Editing a minibinder against a maleylpyruvate isomerase domain protein

The starting design is a helical, 64-residue minibinder that finds no reliable resting place on its target, a maleylpyruvate isomerase N-terminal domain-containing protein from a Caldilineaceae bacterium.

Target: MQTQFTALNDEIIAFVERCPDTLWRASCANDGRTVAVVAHHIASSHEPVLQLAQMVANAQPLPPLSHELFDAANAEHAQQAAHCTQAEVSALLREKGQTVVTALHQLTAEQLARTAHIAFVNATMRAQDVIEQILIGHARLHFANMQATSE

Starting binder: MTKLFKKLKKLASKISNKRIKKKFLKYLETDEFLEFAEQNDDVSDSEVFNLFRFIKLFARSFSR

This is the structural model for those sequences.
Amino acid sequence: MQTQFTALNDEIIAFVERCPDTLWRASCANDGRTVAVVAHHIASSHEPVLQLAQMVANAQPLPPLSHELFDAANAEHAQQAAHCTQAEVSALLREKGQTVVTALHQLTAEQLARTAHIAFVNATMRAQDVIEQILIGHARLHFANMQATSE
Amino acid sequence: MTKLFKKLKKLASKISNKRIKKKFLKYLETDEFLEFAEQNDDVSDSEVFNLFRFIKLFARSFSR
Repeated sequence: MQTQFTALNDEIIAFVERCPDTLWRASCANDGRTVAVVAHHIASSHEPVLQLAQMVANAQPLPPLSHELFDAANAEHAQQAAHCTQAEVSALLREKGQTVVTALHQLTAEQLARTAHIAFVNATMRAQDVIEQILIGHARLHFANMQATSE
Repeated sequence: MTKLFKKLKKLASKISNKRIKKKFLKYLETDEFLEFAEQNDDVSDSEVFNLFRFIKLFARSFSR
């Protein structure tokens, strides 16, 4: 999982650093946001999703975060990130990517096997599942949409 | 008021960014969180701190 995350995060960094301004400001495929905002959202999501996985791995109580709260937060984020640059997002991906890698290295097999009910998914998930399906899977989905925008 | 609510409110008072602090405190006042706090009033000090970090991180991600 560390290797999969690192490979994906490095691909996104390379894309962002090579992204011309016309594509950067274009409407992202299958999304109502620009490529810039989607890329910033990927980077900004690494730490909150990592901490969710860590709380599951440590059998800690999960505060109630609804799908509606995430939707409202994403809309507010889009406004705040509207003018971000490739350099800012590249730097953020590198910083947050390192935070994720360091934290994932410290998780044991026992911790990864622990489960909790994840309200906004409406499913019981292992900490490992949160990492693979939300941390990695969510980022991969958004990245695929960014790539599709370039055709 | 629950002990969990009081401990989180005390930790929130130390947040230096006024927008993050306001969003954090507003979340603590939601009915969903208050019910959660009543059901989880016996959490350890380390669990309280991790709840604080998680809620703050959520509030910070959208503070601009």

All structures here are modeled, so read every effect on binding as a prediction, not a measurement. Each candidate edits the incumbent, the best design so far. Residues belong to the binder unless labeled as the target's.

1. F33E+E47W+S61L changes helix 3, helix 4 and the C-terminal tail, none of which has defined contacts. The binder bearing these edits is predicted to underperform the incumbent. It also lacks a dependable pose, so contacts offer no explanation. The starting design stays.

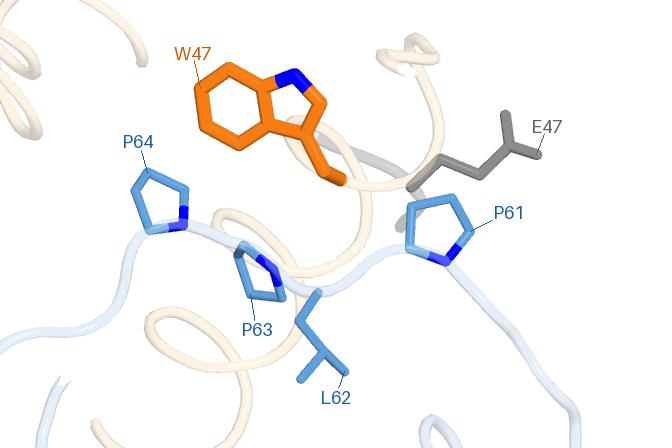
E47W near target P61, L62, P63 and P64, with the old binder laid onto the new pose; in close-ups the old side chain is gray, the new one orange and the target blue. Throughout, dashed lines are the polar contacts of just the one model drawn; the text counts only contacts that most of the models share.

2. E47D+F54L shortens an acid and replaces an aromatic ring in helix 4, again with no known contacts. After these edits, the binder shows a large predicted gain in affinity. A pose emerges: D47 rests on target P61, and L54 nestles among target Q51, L52, M55, P63 and L65. Leucine plausibly suits this mostly nonpolar patch, though neither edit is tested alone. This becomes the incumbent.

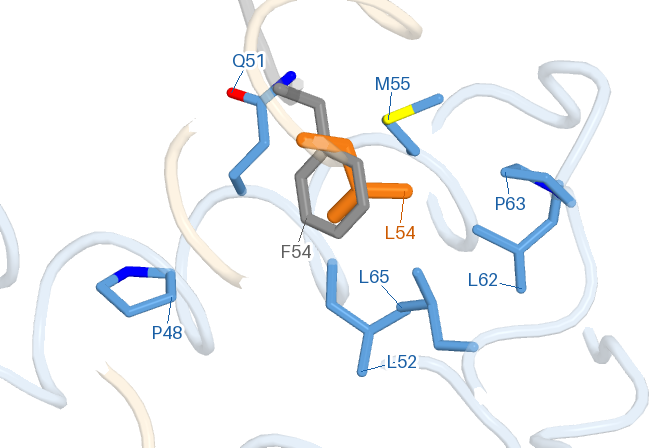
F54L with target P48, Q51, L52, M55, L62, P63 and L65.

3. K26I+D47E+L57F alters K26 in helix 2, which grazes target E68, D47 on target P61, and L57 in helix 4, which lies against target E47, P48 and Q51. This binder is a much weaker predicted hit than the incumbent. I26 makes no lasting contact, the new glutamate only skims the target, and F57 keeps just target P48. Nearby, N50 and R53 lose contacts, suggesting that the bulkier ring unseats the helix.

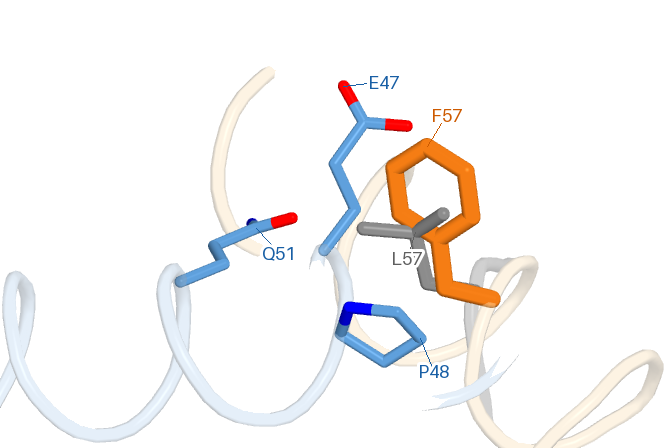
L57F with target E47, P48 and Q51.

4. I55L+R64E changes I55 in helix 4, which brushes target P63 and L69, and the terminal R64, whose backbone hydrogen-bonds to target H142. With these edits introduced, predicted affinity falls sharply. L55 settles on target P63, but E64 loses the hydrogen bond and F58 leaves target F120. The charge reversal may displace the tail, although I55L could contribute.

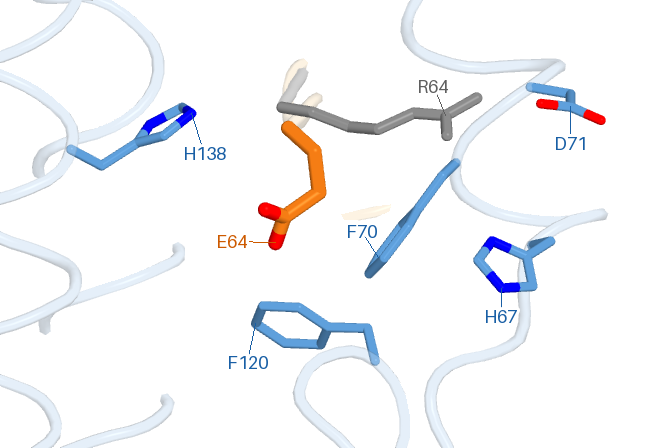
R64E with target H67, F70, D71, F120 and H138.

5. N50S+R53K edits helix 4. N50 touches target M55 and Q60 and has a backbone hydrogen bond to target Q51; R53 hydrogen-bonds to that same glutamine and forms a salt bridge with target E47. The binder bearing both edits is predicted to outperform the incumbent. K53 merely leans on target Q51, while S50 and D47 each gain a hydrogen bond to target Q60. The compact serine may allow a fit that outweighs the lost salt bridge. Both edits carry forward.

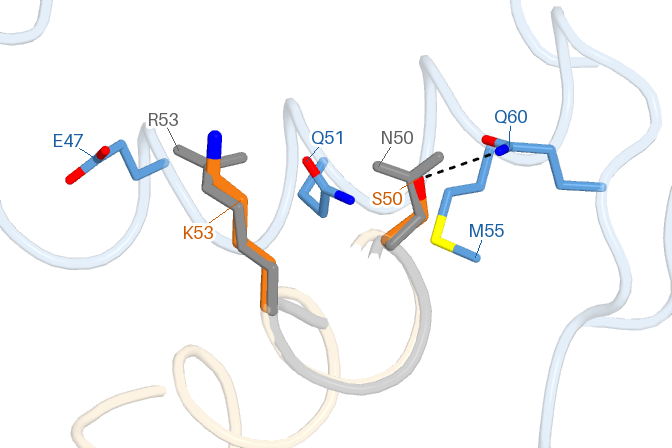
N50S+R53K with target E47, Q51, M55 and Q60.

6. R19E+D42G+L51I changes R19 in helix 2, resting on target E76, loop residue D42, with no stable contact, and L51 in helix 4, against target M55 and P63. After these edits, the binder shows a predicted gain in affinity. E19 lies on target N74 and A75 and hydrogen-bonds to the backbone of target A75 and E76. G42 stays clear, and I51 keeps target P63. N17, K23 and R60 form new hydrogen bonds to target E76, A72 and N74, respectively, which may outweigh K23's lost salt bridge with target E76. All three edits carry forward.

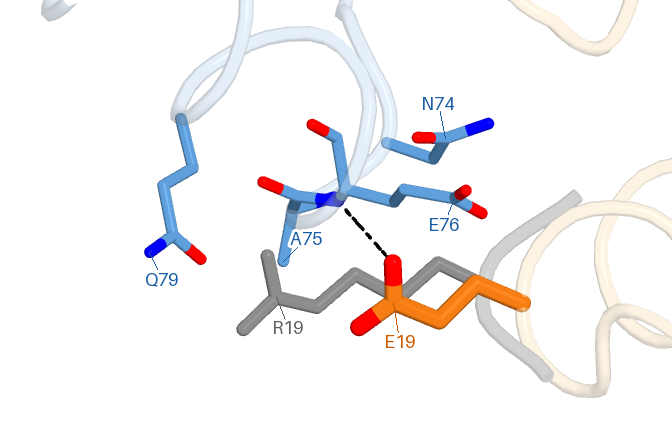
R19E with target N74, A75, E76 and Q79.

7. F36Q+F58Y alters two phenylalanines. F36 in helix 3 covers the target's proline-rich loop from P61 to P64, and F58 in helix 4 sits among target P48, L65, L69, F70 and F120. This binder is a far weaker predicted hit than the incumbent, and no trustworthy pose remains. Both edits bring polar groups to greasy surfaces, a likely cost, but their effects cannot be separated.

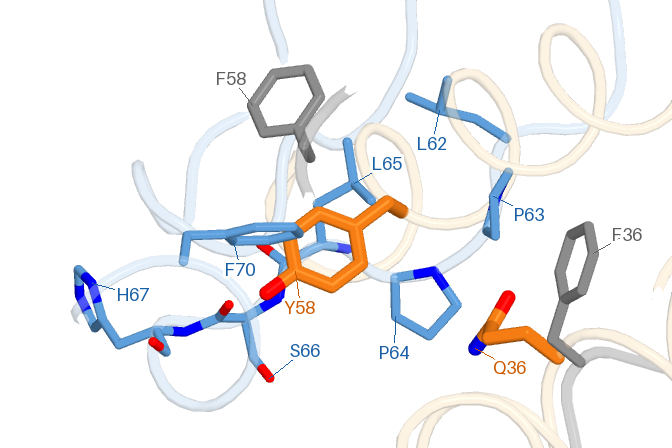
F36Q+F58Y laid onto the earlier design's pose, with target L62, P63, P64, L65, S66, H67 and F70.

8. E19T+V43A+K53F replaces E19, along target N74 to E76, loop residue V43, on target P61, and K53, on target Q51. With these edits introduced, predicted affinity falls. F53 still meets target Q51, but T19 and A43 lose touch with the target, and R60 and R64 lose hydrogen bonds to target N74 and H67. These scattered losses may add up.

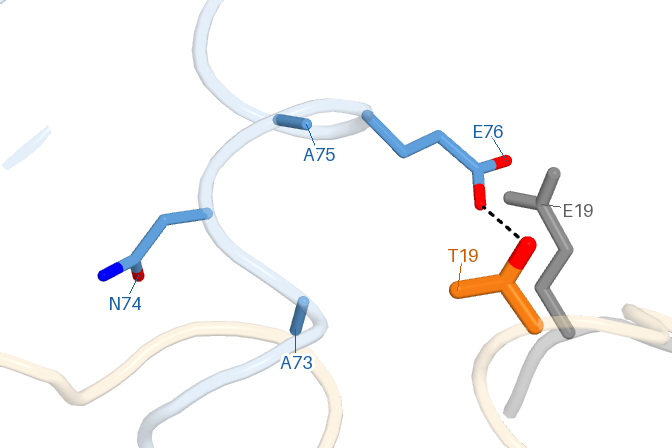
E19T with target A73, N74, A75 and E76.

9. F58L+S61A shrinks F58 in its hydrophobic pocket and removes the hydroxyl of S61, which hydrogen-bonds to target H77. The binder bearing these edits is predicted to underperform the incumbent by a wide margin. L58 keeps target P48 and L65 but loses target L69, F70 and F120, and A61 moves to target S44. The pose shifts, breaking hydrogen bonds at N17 and E19. Leucine probably underfills the pocket.

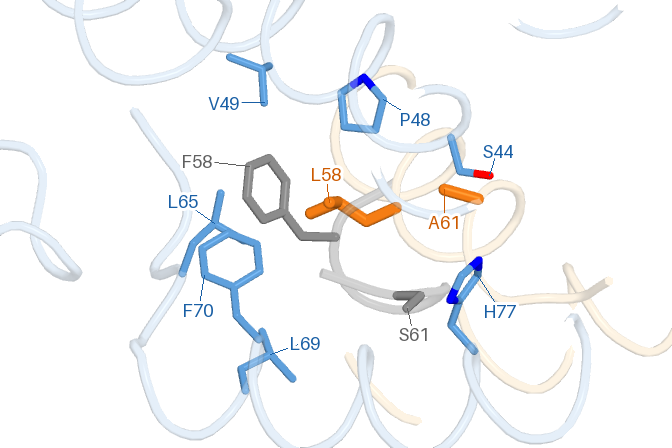
F58L+S61A with target S44, P48, V49, L65, L69, F70 and H77.

10. L11M+S61L+R64Q changes L11 in helix 1, which has no regular contact, S61 at target H77, and R64, now hydrogen-bonded to target H67 and, through its backbone, to target H138 and H142. After these edits, the binder shows predicted parity with the incumbent. M11 stays off the interface, L61 lies on target S44 and P48, and Q64 on target R33 and H142. New packing, including F58 on target L52, may offset the lost hydrogen bonds and F62's departure from target S45 and F70. The incumbent stays.

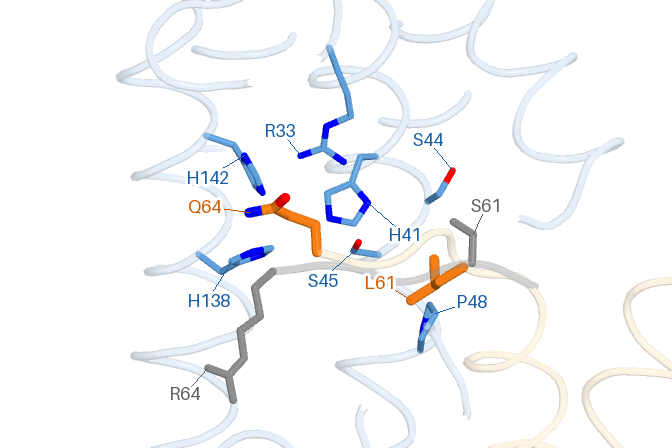
S61L+R64Q with target R33, H41, S44, S45, P48, H138 and H142.

11. E19I+S61L puts hydrocarbon side chains where E19 bonds to the target backbone and S61 to target H77. This binder is a predicted hit comparable to the incumbent. I19 only grazes target N74 and E76, L61 again finds target S44 and P48, and K23 gains a hydrogen bond to the backbone of target L69. The original hydrogen bonds seem replaceable, which points toward F58L as the main cost in candidate 9.

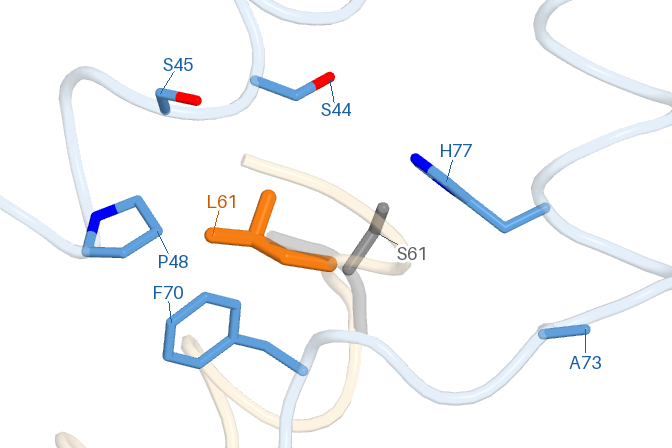
S61L with target S44, S45, P48, F70, A73 and H77.

12. F36L+K53N shortens F36, on the target's proline-rich loop, and K53, on target Q51. With these edits introduced, predicted affinity drops steeply, and the binder can no longer be placed with confidence. Aromatic rings stack well on prolines, so the matching result in candidate 7 suggests that F36 needs its ring. Both candidates carry a second edit, however.

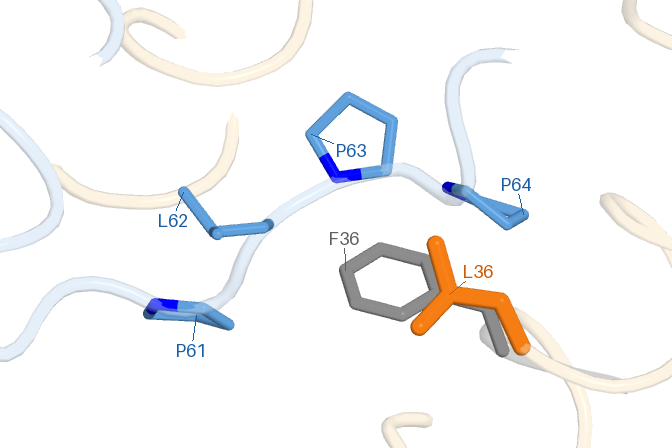
F36L with target P61, L62, P63 and P64.

13. A59I+R64Q enlarges A59 in helix 4, which skims target L69 and N74, and neutralizes R64 among the target histidines. The binder bearing these edits is predicted to perform like the incumbent. I59 presses on target L69, while Q64 retains only glancing contacts and S63 loses its hydrogen bond to target R33. Extra packing may balance a looser tail.

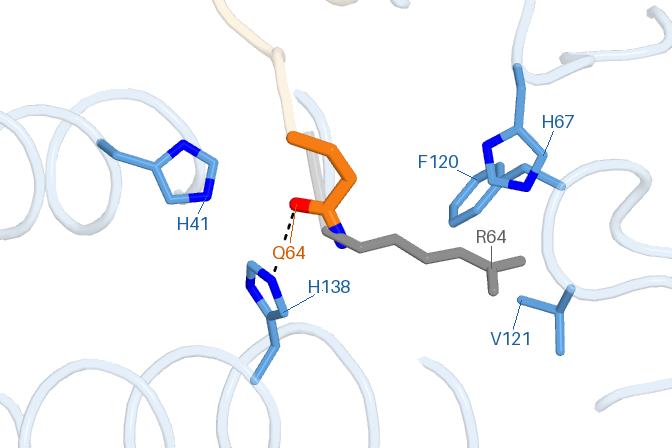
R64Q with target H41, H67, F120, V121 and H138.

14. D47E+K56Y+R64Q changes D47, hydrogen-bonded to target Q60, K56 in helix 4, with no persistent contact, and R64 at the histidines. After these edits, the binder shows predicted parity in affinity with the incumbent. The new glutamate keeps target P61 but loses the hydrogen bond, Y56 stays clear, and Q64 makes only faint contact. Either acid appears acceptable at position 47, which favors F54L as the source of candidate 2's gain.

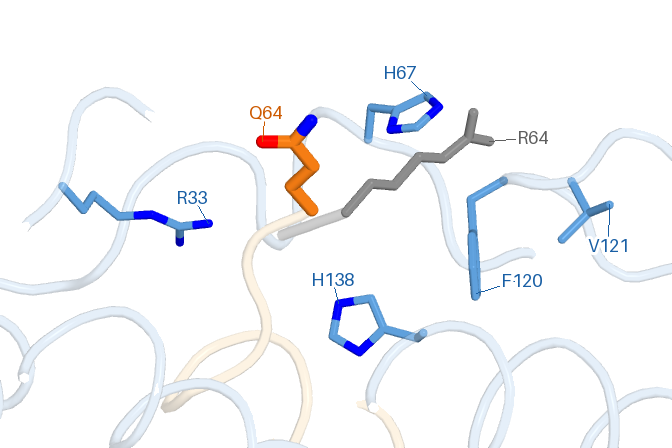
R64Q with target R33, H67, F120, V121 and H138.

15. D47E+S50P+L54F edits D47 and S50, both bonded to target Q60, and L54, in the patch around target L52 and M55. This binder is a much weaker predicted hit than the incumbent. P50 loses target M55 and the hydrogen bond to target Q60, and the glutamate at 47 only brushes target P61. F54 touches the same residues as leucine, yet distant N17 and E19 lose hydrogen bonds. Proline may distort helix 4, or the larger ring may tilt the binder.

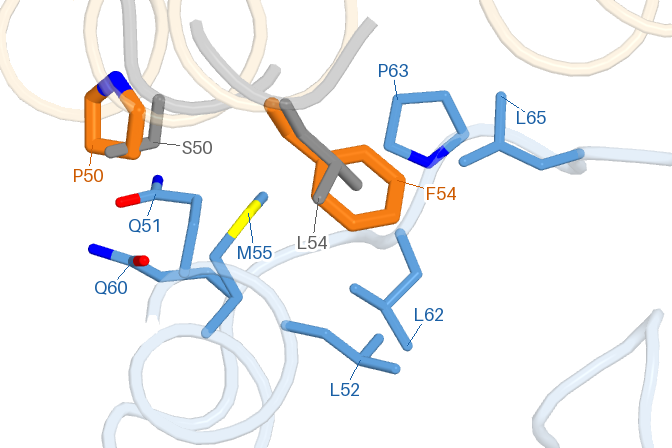
S50P+L54F with target Q51, L52, M55, Q60, L62, P63 and L65.

16. F58L+F62L+R64D changes F58 in its pocket, tail residue F62, against target S45, V49 and F70, and R64 at the histidines. With these edits introduced, predicted affinity falls sharply. The pose shifts: L58 loses target L69 and F120, L62 drifts to light contact with target L69, A73 and E76, and D64 disengages. Lost aromatic bulk and an acidic terminus are both plausible causes, echoing candidates 9 and 4.

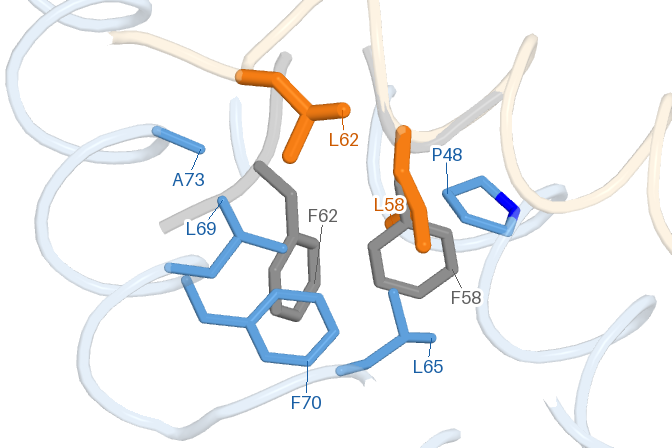
F58L+F62L with target P48, L65, L69, F70 and A73, with the old binder laid onto the new pose.

The best design is candidate 6, carrying R19E+D42G+E47D+N50S+L51I+R53K+F54L. It has a confidently modeled interface and is predicted to bind far better than the start.

Final binder: MTKLFKKLKKLASKISNKEIKKKFLKYLETDEFLEFAEQNDGVSDSDVFSIFKLIKLFARSFSR

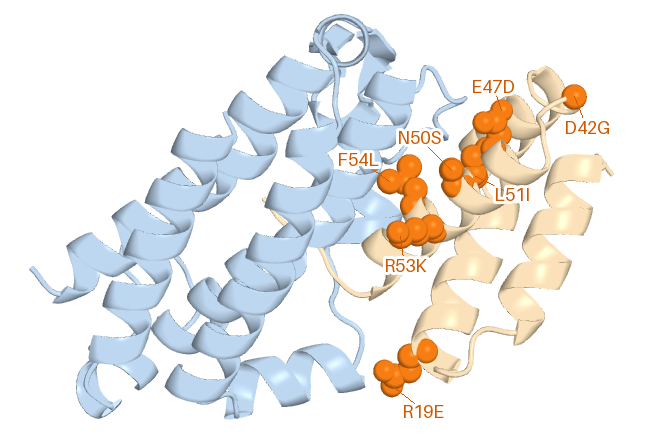
The final complex, with the target pale blue, the binder pale orange and side chains that differ from the start as orange spheres.

The predictions favor a hydrophobic core on helix 4: leucine at 54 against target L52, M55, P63 and L65, leucine at 57 beside target P48, and phenylalanine at 58 reaching target L69, F70 and F120. F36 covers the target's proline-rich loop, supported by F33, V43, I51 and I55, while F62 meets target V49 and F70.

Around that core, they favor a small polar residue at 50 and an acid at 47 near target Q60, with N17, E19 and K23 bonding along target A72 to E76. The rim is more forgiving: isoleucine at 19, leucine at 61 and glutamine at 64 all appear in candidates that match the best design.

The predictions disfavor shrinking F36 or F58 or making them more polar, phenylalanine at 54 or 57, proline at 50 and an acid at 64. Since every edit comes with others, these preferences remain inferences, firmest where they recur, as at 36, 58 and 64.